# Nanobody variants against a Burkholderiales VOC domain-containing protein

The target is a VOC domain-containing protein from Burkholderiales.

Target sequence: MPVTALHHFTIRCTPDELPPLLDFYTRVMRLTAGARPEIPAPGAWLYADGQPIVHLYAHLSTPDEPVNLATGHLDHISFRSRGIVEMREHLRAMDVPFAEAPIPGWAIQQLFLHDPRGLKIEMTFWMDQEEQGGAA

Starting nanobody, numbered sequentially along the chain: EVQLVESGGGLVQPGGSLRLSCAASGFTSYFYTMSWVRQAPGKGLEWIGRIWYLGSPEYNPSLKSLVTISRDNSKNTLYLQMNSLRAEDTATYYCARGRLFSKAFDYWGQGTTVTVSS

Backbone model:
Amino acid sequence: MPVTALHHFTIRCTPDELPPLLDFYTRVMRLTAGARPEIPAPGAWLYADGQPIVHLYAHLSTPDEPVNLATGHLDHISFRSRGIVEMREHLRAMDVPFAEAPIPGWAIQQLFLHDPRGLKIEMTFWMDQEEQGGAA
Amino acid sequence: EVQLVESGGGLVQPGGSLRLSCAASGFTSYFYTMSWVRQAPGKGLEWIGRIWYLGSPEYNPSLKSLVTISRDNSKNTLYLQMNSLRAEDTATYYCARGRLFSKAFDYWGQGTTVTVSS
Repeated sequence: MPVTALHHFTIRCTPDELPPLLDFYTRVMRLTAGARPEIPAPGAWLYADGQPIVHLYAHLSTPDEPVNLATGHLDHISFRSRGIVEMREHLRAMDVPFAEAPIPGWAIQQLFLHDPRGLKIEMTFWMDQEEQGGAA
Repeated sequence: EVQLVESGGGLVQPGGSLRLSCAASGFTSYFYTMSWVRQAPGKGLEWIGRIWYLGSPEYNPSLKSLVTISRDNSKNTLYLQMNSLRAEDTATYYCARGRLFSKAFDYWGQGTTVTVSS
């Protein structure tokens, strides 16, 4: 099987854009900054469950794209998530706007938000893995 | 150096309209939640509204029908459009920057004065 999993995605940015992106992925999304190879530009590797799933790569000298149009036909990226009640409270406390949408006919709830460069982020929750009373 | 400079204030007649500007420098404003706040003479601060770091506005419910907040990222500038102005809208108007992913403010402008008078 040649492809076994999605390993990571990379966000390119300017050095000035790196602090808000880093702050979003660590404080809001609760990923952990971790080990990164020697790379001759500023950046960060952000970990979930021991894997460096998001790479920030601050090699641009100027922004190359407008916000919300930077991703072309790529509509969003989804993160498998748990703890939807806690996550709602966290997003409100961090003053991060989000929308919710269930998948009709499935036991799946989704939270939608955007990173500082306008990348649409989905957090996907399988409701059979959540506590039943947490939503009340 | 982070700076916020409000402009566009002045004298306007009741029922008139006015657009205020907040020019940001030393940072890229679209990464931040930006707010408008006003202070009438002898009164406390009144929050008017904010625009989220991706352009979605939120308003004080008591002012929602009278104001529009917008942002021009190419000019690094925030706007407050005010309509149907009354004498009670006489105030100094400030813009303020939200600290990243927080409800706290970390920088304020000097303000621009609006006087609504016949």

All structures and outcomes described here are computed predictions, not laboratory measurements.

## Design 1: leucine in place of Trp52

Leucine replaces the binder's Trp52, a CDR2 residue resting against target Asp95 and Pro97. The mutation is predicted to boost binding and is carried forward. Leu52 only grazes Pro97, so added contact does not explain the gain; the smaller side chain may simply be easier to accommodate.

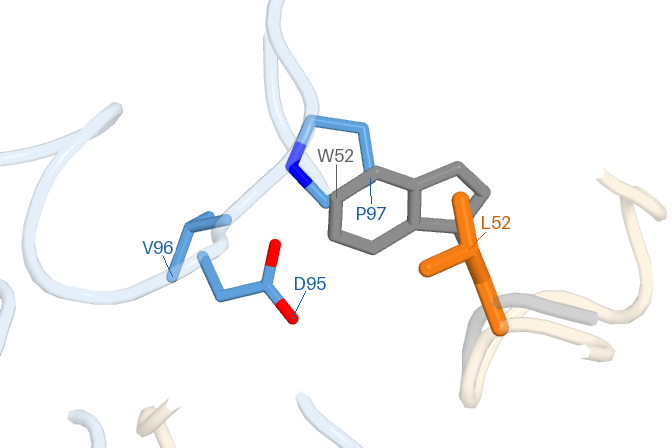
Leucine (orange) in place of Trp52 (gray), with target Asp95, Val96 and Pro97 in blue. In every panel, a dashed line is a polar contact in that particular model; the discussion ignores those that don't recur across predictions.

## Design 2: aspartate in place of Phe31, arginine in place of Tyr53, isoleucine in place of Phe101

Three aromatic binder residues change together. Phe31, which touches target Glu17, Pro20, Pro116 and Arg117, becomes aspartate. Tyr53, which meets target Pro97 and Pro116 and hydrogen-bonds to the His114 backbone, becomes arginine. Phe101, set among target Asp23, Phe24, Val28, Met94, Val96 and Pro116, becomes isoleucine.

This design is far inferior to design 1 by the score, and its position on the target is uncertain. Losing the rings and bringing charges to partly nonpolar surfaces may both contribute, but no single mutation can be blamed.

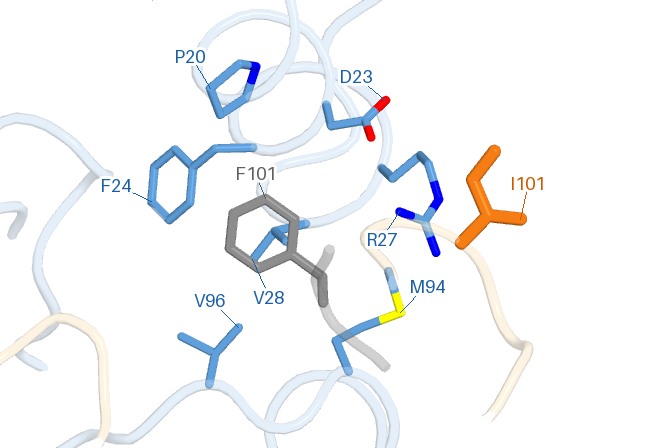
Isoleucine in place of Phe101, overlaid on the earlier pose near target Phe24, Val28, Met94 and Val96.

## Design 3: serine in place of Tyr30

In CDR1, the binder's Tyr30 lies against target Val67. With serine there, the nanobody is predicted to bind far worse than design 1. No reliable complex emerges, plausibly because serine is too short to cover the surface that the ring reaches.

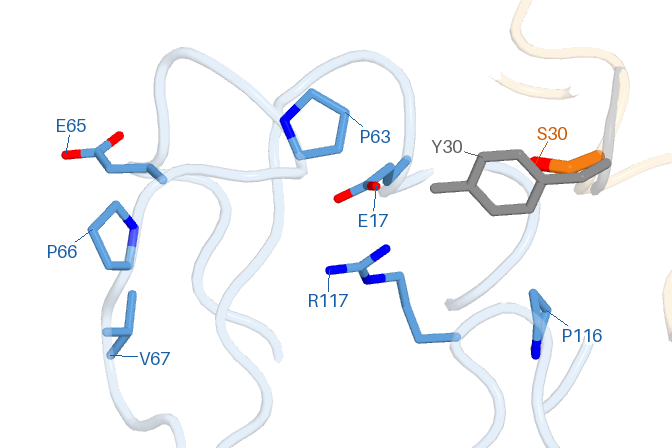
Serine in place of Tyr30, with target Glu17, Pro63 and Val67.

## Design 4: tyrosine in place of Phe101

This mutation adds a hydroxyl to Phe101, the CDR3 residue occupying the target's largely hydrophobic patch around Phe24, Val28, Met94 and Val96. It is computed to be unfavorable relative to design 1. Tyr101 keeps most of the packing and hydrogen-bonds to the backbone of target Pro20, but loses contact with Pro116. The new bond may not repay the cost of stripping water from the hydroxyl.

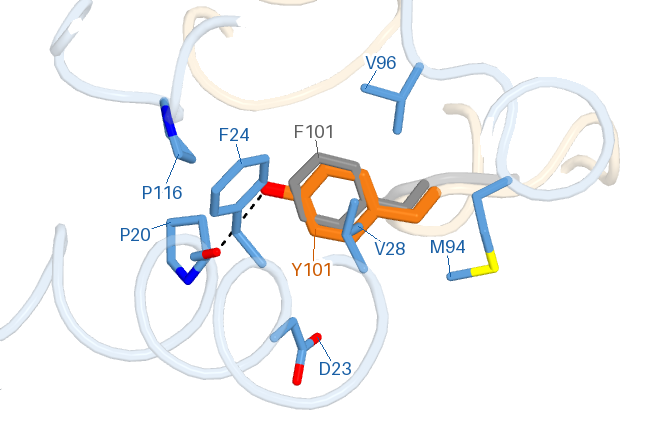
Tyrosine in place of Phe101, among target Pro20, Phe24, Val28, Met94 and Val96.

## Design 5: asparagine in place of Lys103

Asparagine replaces Lys103 of CDR3, which leans on target Asp95. The change is predicted to diminish binding greatly compared with design 1, and the binder cannot be placed with confidence. A short, neutral amide probably lacks the reach and charge that suit this acidic neighbor.

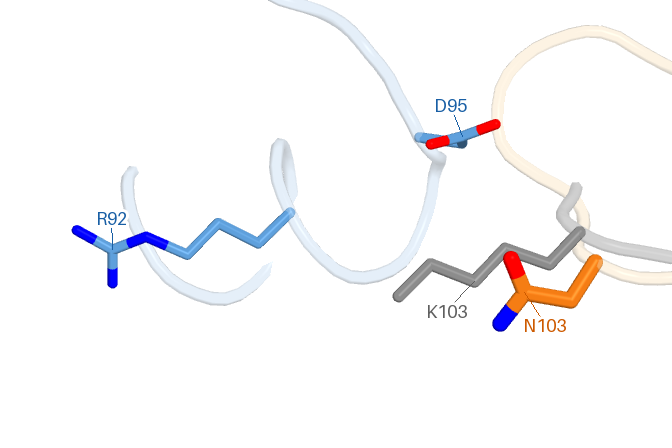
Asparagine in place of Lys103, superposed on the earlier pose beside target Arg92 and Asp95.

## Design 6: arginine in place of Lys103

The same binder lysine, next to target Asp95, now becomes arginine. Predicted binding is essentially unchanged, and design 1 remains the best design so far. Arg103 keeps the contact and forms a salt bridge with Asp95, which suggests that either long, positive side chain serves in this background.

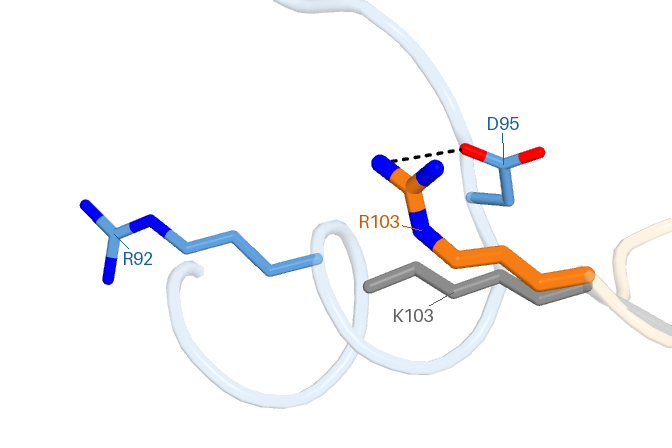
Arginine in place of Lys103, with target Arg92 and Asp95.

## Design 7: aspartate in place of Phe101

Aspartate takes the position of the binder's Phe101, whose ring contacts the target's hydrophobic patch and Asp23. Against design 1, the mutation is computed to be highly unfavorable. The binding mode is unresolved, but burying a carboxylate among nonpolar groups, beside another acid, is likely to be costly.

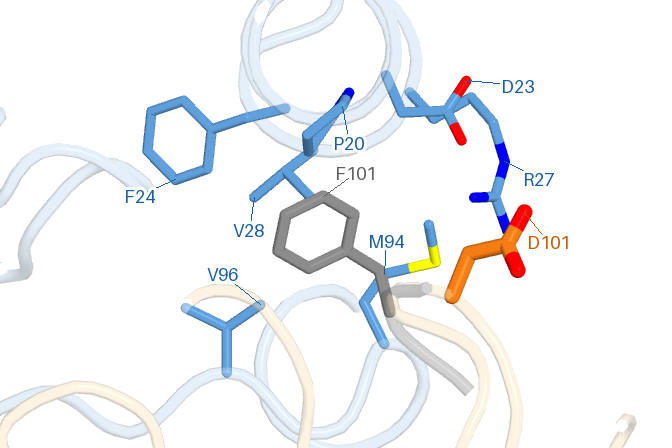
Aspartate in place of Phe101, overlaid on the earlier pose with target Asp23, Phe24, Val28 and Met94.

## Design 8: tyrosine in place of Arg50

Arg50 in CDR2 forms a salt bridge with target Asp95. The tyrosine variant is far inferior to design 1 by the score and yields no dependable bound structure. Neutral tyrosine cannot reproduce the charge pair, which may be one of the anchors of the interface.

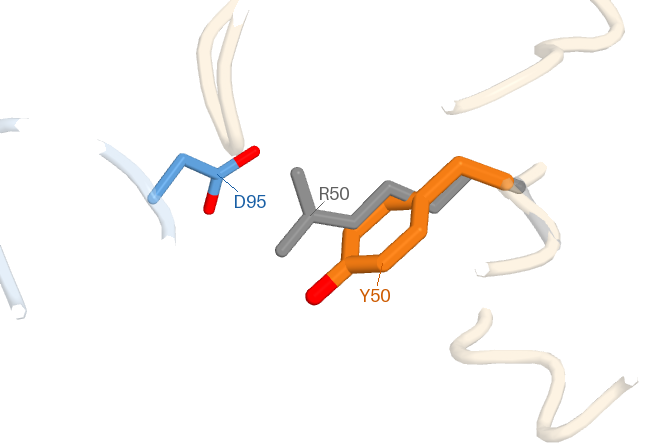
Tyrosine in place of Arg50, superposed on the earlier pose next to target Asp95.

## Design 9: glutamate in place of Leu100

Glutamate replaces Leu100 of CDR3, which touches target Pro20 and Asp23 while its backbone hydrogen-bonds to target Arg27. This design is predicted to bind much worse than design 1, with no clear docking arrangement. Glutamate could in principle keep the backbone bond, so lost nonpolar packing and repulsion from Asp23 are likelier causes.

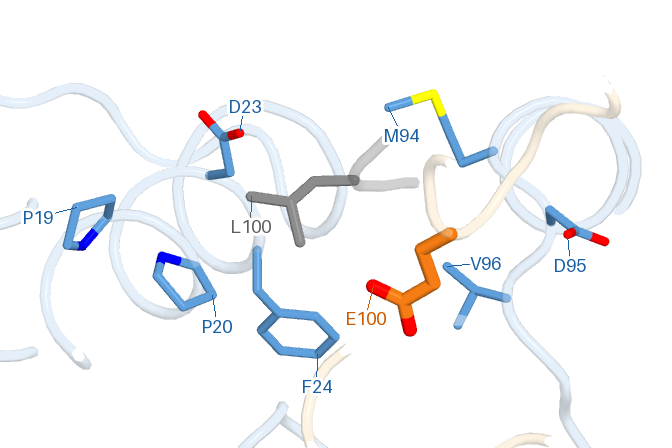
Glutamate in place of Leu100, overlaid on the earlier pose near target Pro20 and Asp23.

## Design 10: methionine in place of Phe101

The binder's Phe101, nestled against target Phe24, Val28, Met94 and Val96, becomes methionine. The mutation is predicted to diminish binding sharply, leaving design 1 as the best design so far. No trustworthy pose results. Hydrophobicity alone seems insufficient: the patch may need the flat, rigid shape of a phenyl ring.

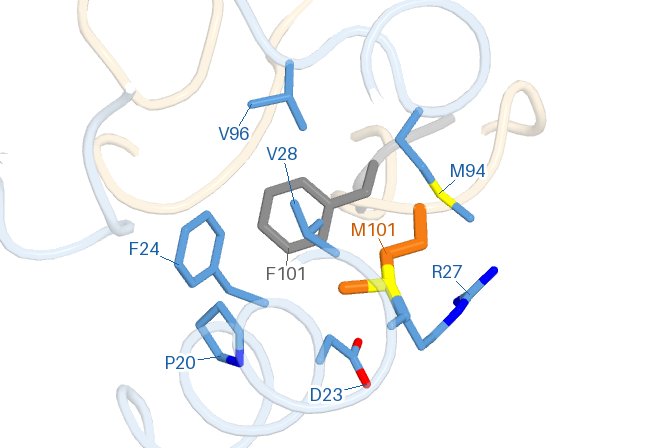
Methionine in place of Phe101, with target Phe24, Val28, Met94 and Val96.

## Design 11: aspartate in place of Leu54

In CDR2, aspartate replaces Leu54, which rests on target His114. The result is superior to design 1 by the score and becomes the best design so far, carrying Leu52 and Asp54.

Asp54 only brushes target Asn68, Pro97 and His114, but the binder's Leu52 now packs against Pro97, and its Tyr53 against target Val96. The benefit may be indirect, with a small polar residue letting its neighbors settle closer.

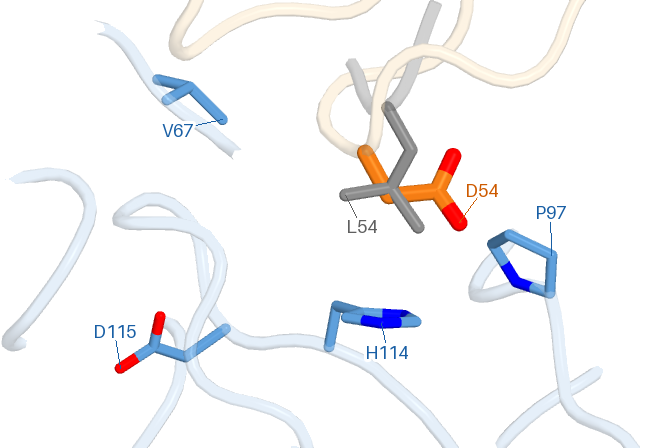
Aspartate in place of Leu54, with target Val67, Pro97, His114 and Asp115.

## Design 12: arginine in place of Lys103, with Asp54 present

In design 11, the binder's Lys103 both packs against target Asp95 and forms a salt bridge with it. Substituting arginine is computed to be strongly unfavorable, and the complex is no longer well defined. The contacts do not explain the contrast with design 6, although the adjusted interface may leave less room for arginine's bulkier tip.

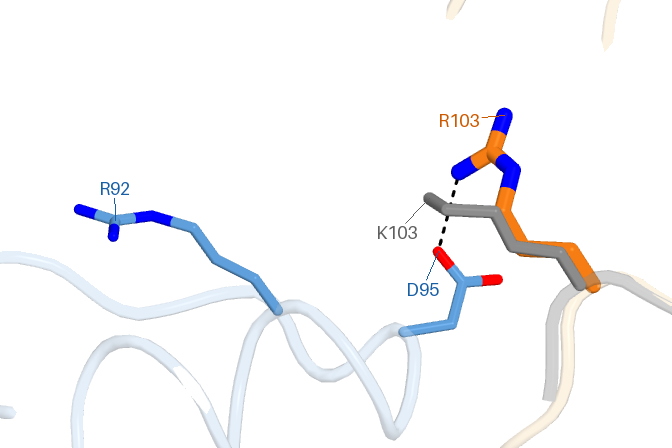
Arginine in place of Lys103, beside target Arg92 and Asp95.

## Design 13: lysine in place of Arg50, isoleucine in place of Asp54, glutamine in place of Gly55

All three mutations fall in CDR2. Lysine replaces Arg50, the salt-bridge partner of target Asp95; isoleucine replaces Asp54, which skims target Asn68, Pro97 and His114; and glutamine replaces Gly55, which has no persistent target contact.

The combination is predicted to bind far worse than design 11 and gives no credible placement. Shorter reach at position 50, branching at 54 or lost flexibility at 55 could each contribute; their effects cannot be separated.

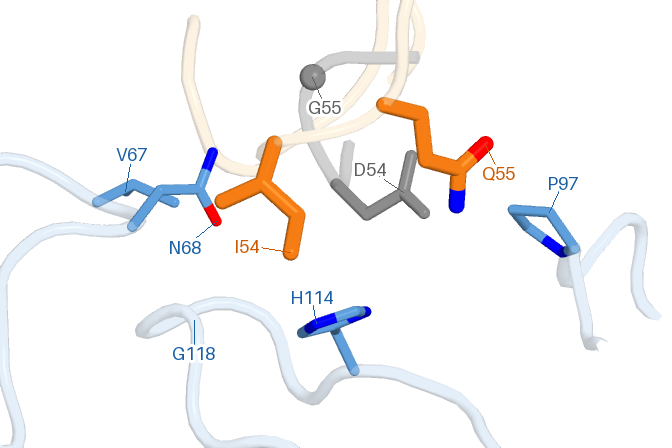
Isoleucine in place of Asp54 and glutamine in place of Gly55, overlaid on the earlier pose near target Asn68, Pro97 and His114.

## Design 14: tyrosine in place of Ala104

Ala104 of CDR3, which makes no lasting contact with the target, becomes tyrosine. By the score, this design is far inferior to design 11, and its bound orientation is uncertain. Target contacts offer no explanation; a large ring might distort the loop that presents the binder's Phe101 and Lys103.

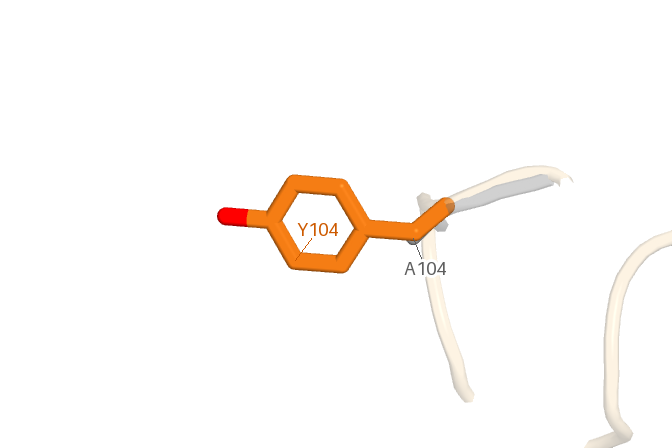
Tyrosine in place of Ala104, superposed on the earlier pose, with no target residue near enough to show.

## Design 15: proline in place of Asp54

Proline replaces the binder's Asp54, which lightly touches target Asn68, Pro97 and His114. The mutation is predicted to diminish binding severely relative to design 11, and no convincing complex is obtained. Proline restricts the backbone and lacks an amide hydrogen, so it may disturb the shape of CDR2.

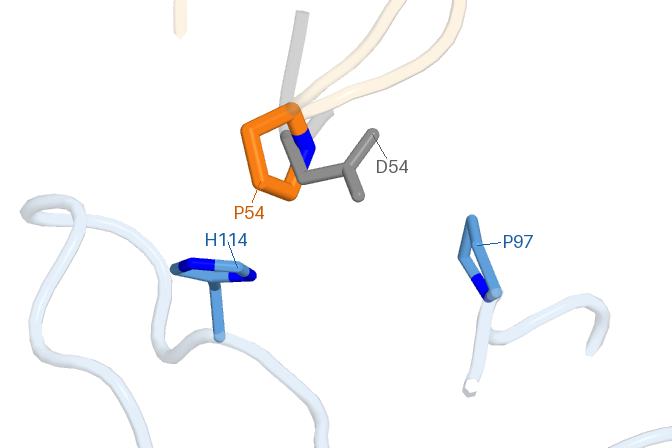
Proline in place of Asp54, with target Pro97 and His114.

## Design 16: arginine in place of Thr28, leucine in place of Phe31, threonine in place of Pro57

In CDR1, arginine replaces Thr28, which just reaches target Asp16, and leucine replaces Phe31, which contacts target Glu17, Pro20, Pro116 and Arg117. In CDR2, threonine replaces Pro57, which has no consistent target contact. Together, the mutations are computed to be favorable relative to design 11, and all three are kept.

Arg28 forms a salt bridge with target Asp16 and packs against it, Glu17 and Pro63. Leu31 retains the old contacts except Arg117, Thr57 still does not engage the target, and the binder's Tyr53 loses contact with target Val96. The added charge pair is a plausible source of the gain, but no variant isolates it.

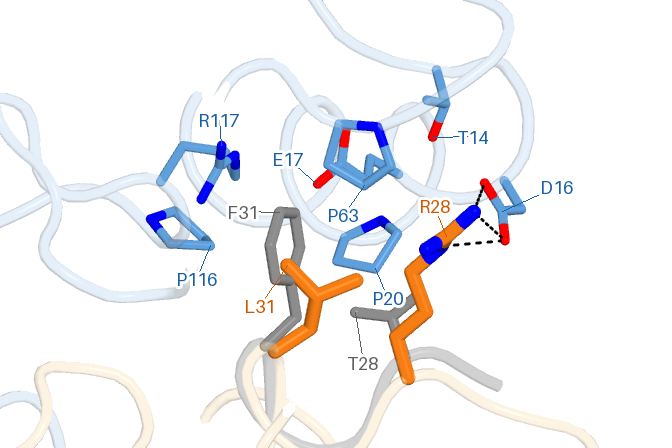
Arginine in place of Thr28 and leucine in place of Phe31, with target Asp16, Glu17, Pro20, Pro63 and Pro116.

## The final design and what the predictions favor

Design 16 is the best overall. It carries Arg28, Leu31, Leu52, Asp54 and Thr57, has a confidently modeled interface, and is predicted to bind far better than the starting nanobody.

Final sequence: EVQLVESGGGLVQPGGSLRLSCAASGFRSYLYTMSWVRQAPGKGLEWIGRILYDGSTEYNPSLKSLVTISRDNSKNTLYLQMNSLRAEDTATYYCARGRLFSKAFDYWGQGTTVTVSS

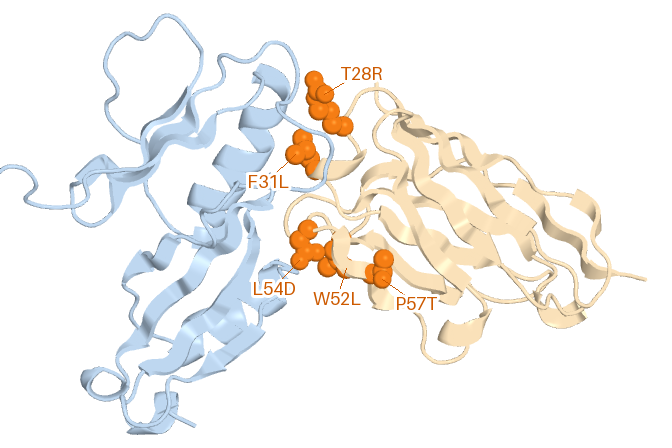
The final complex, with the target in pale blue, the binder in pale orange and side chains that differ from the start as orange spheres.

In CDR3, the predictions favor phenylalanine at position 101 against target Phe24, Val28, Met94 and Val96; tyrosine is less suitable, and methionine and aspartate much less so. Beside it, they favor nonpolar Leu100 over target Pro20. Backbone hydrogen bonds from Leu100 to target Arg27, and from the binder's Ser102 to target Met94, also secure this loop.

The target's Asp95 is best matched by the positive charges of the binder's Arg50 and Lys103, with arginine at 103 tolerated in only one of two backgrounds. In CDR1, the predictions favor Tyr30, which covers target Val67 and hydrogen-bonds to Glu17. Arg28 facing target Asp16 and Leu31 over target Pro20 and Pro116 are supported only in combination, together with Thr57.

In CDR2, the preferred residues are leucine at 52 and aspartate at 54, flanking Tyr53 and its hydrogen bond to the target's His114 backbone. The predictions argue against acids at binder positions 100 and 101, loss of charge at 50 or 103, serine at 30, proline at 54 and a bulky ring at 104.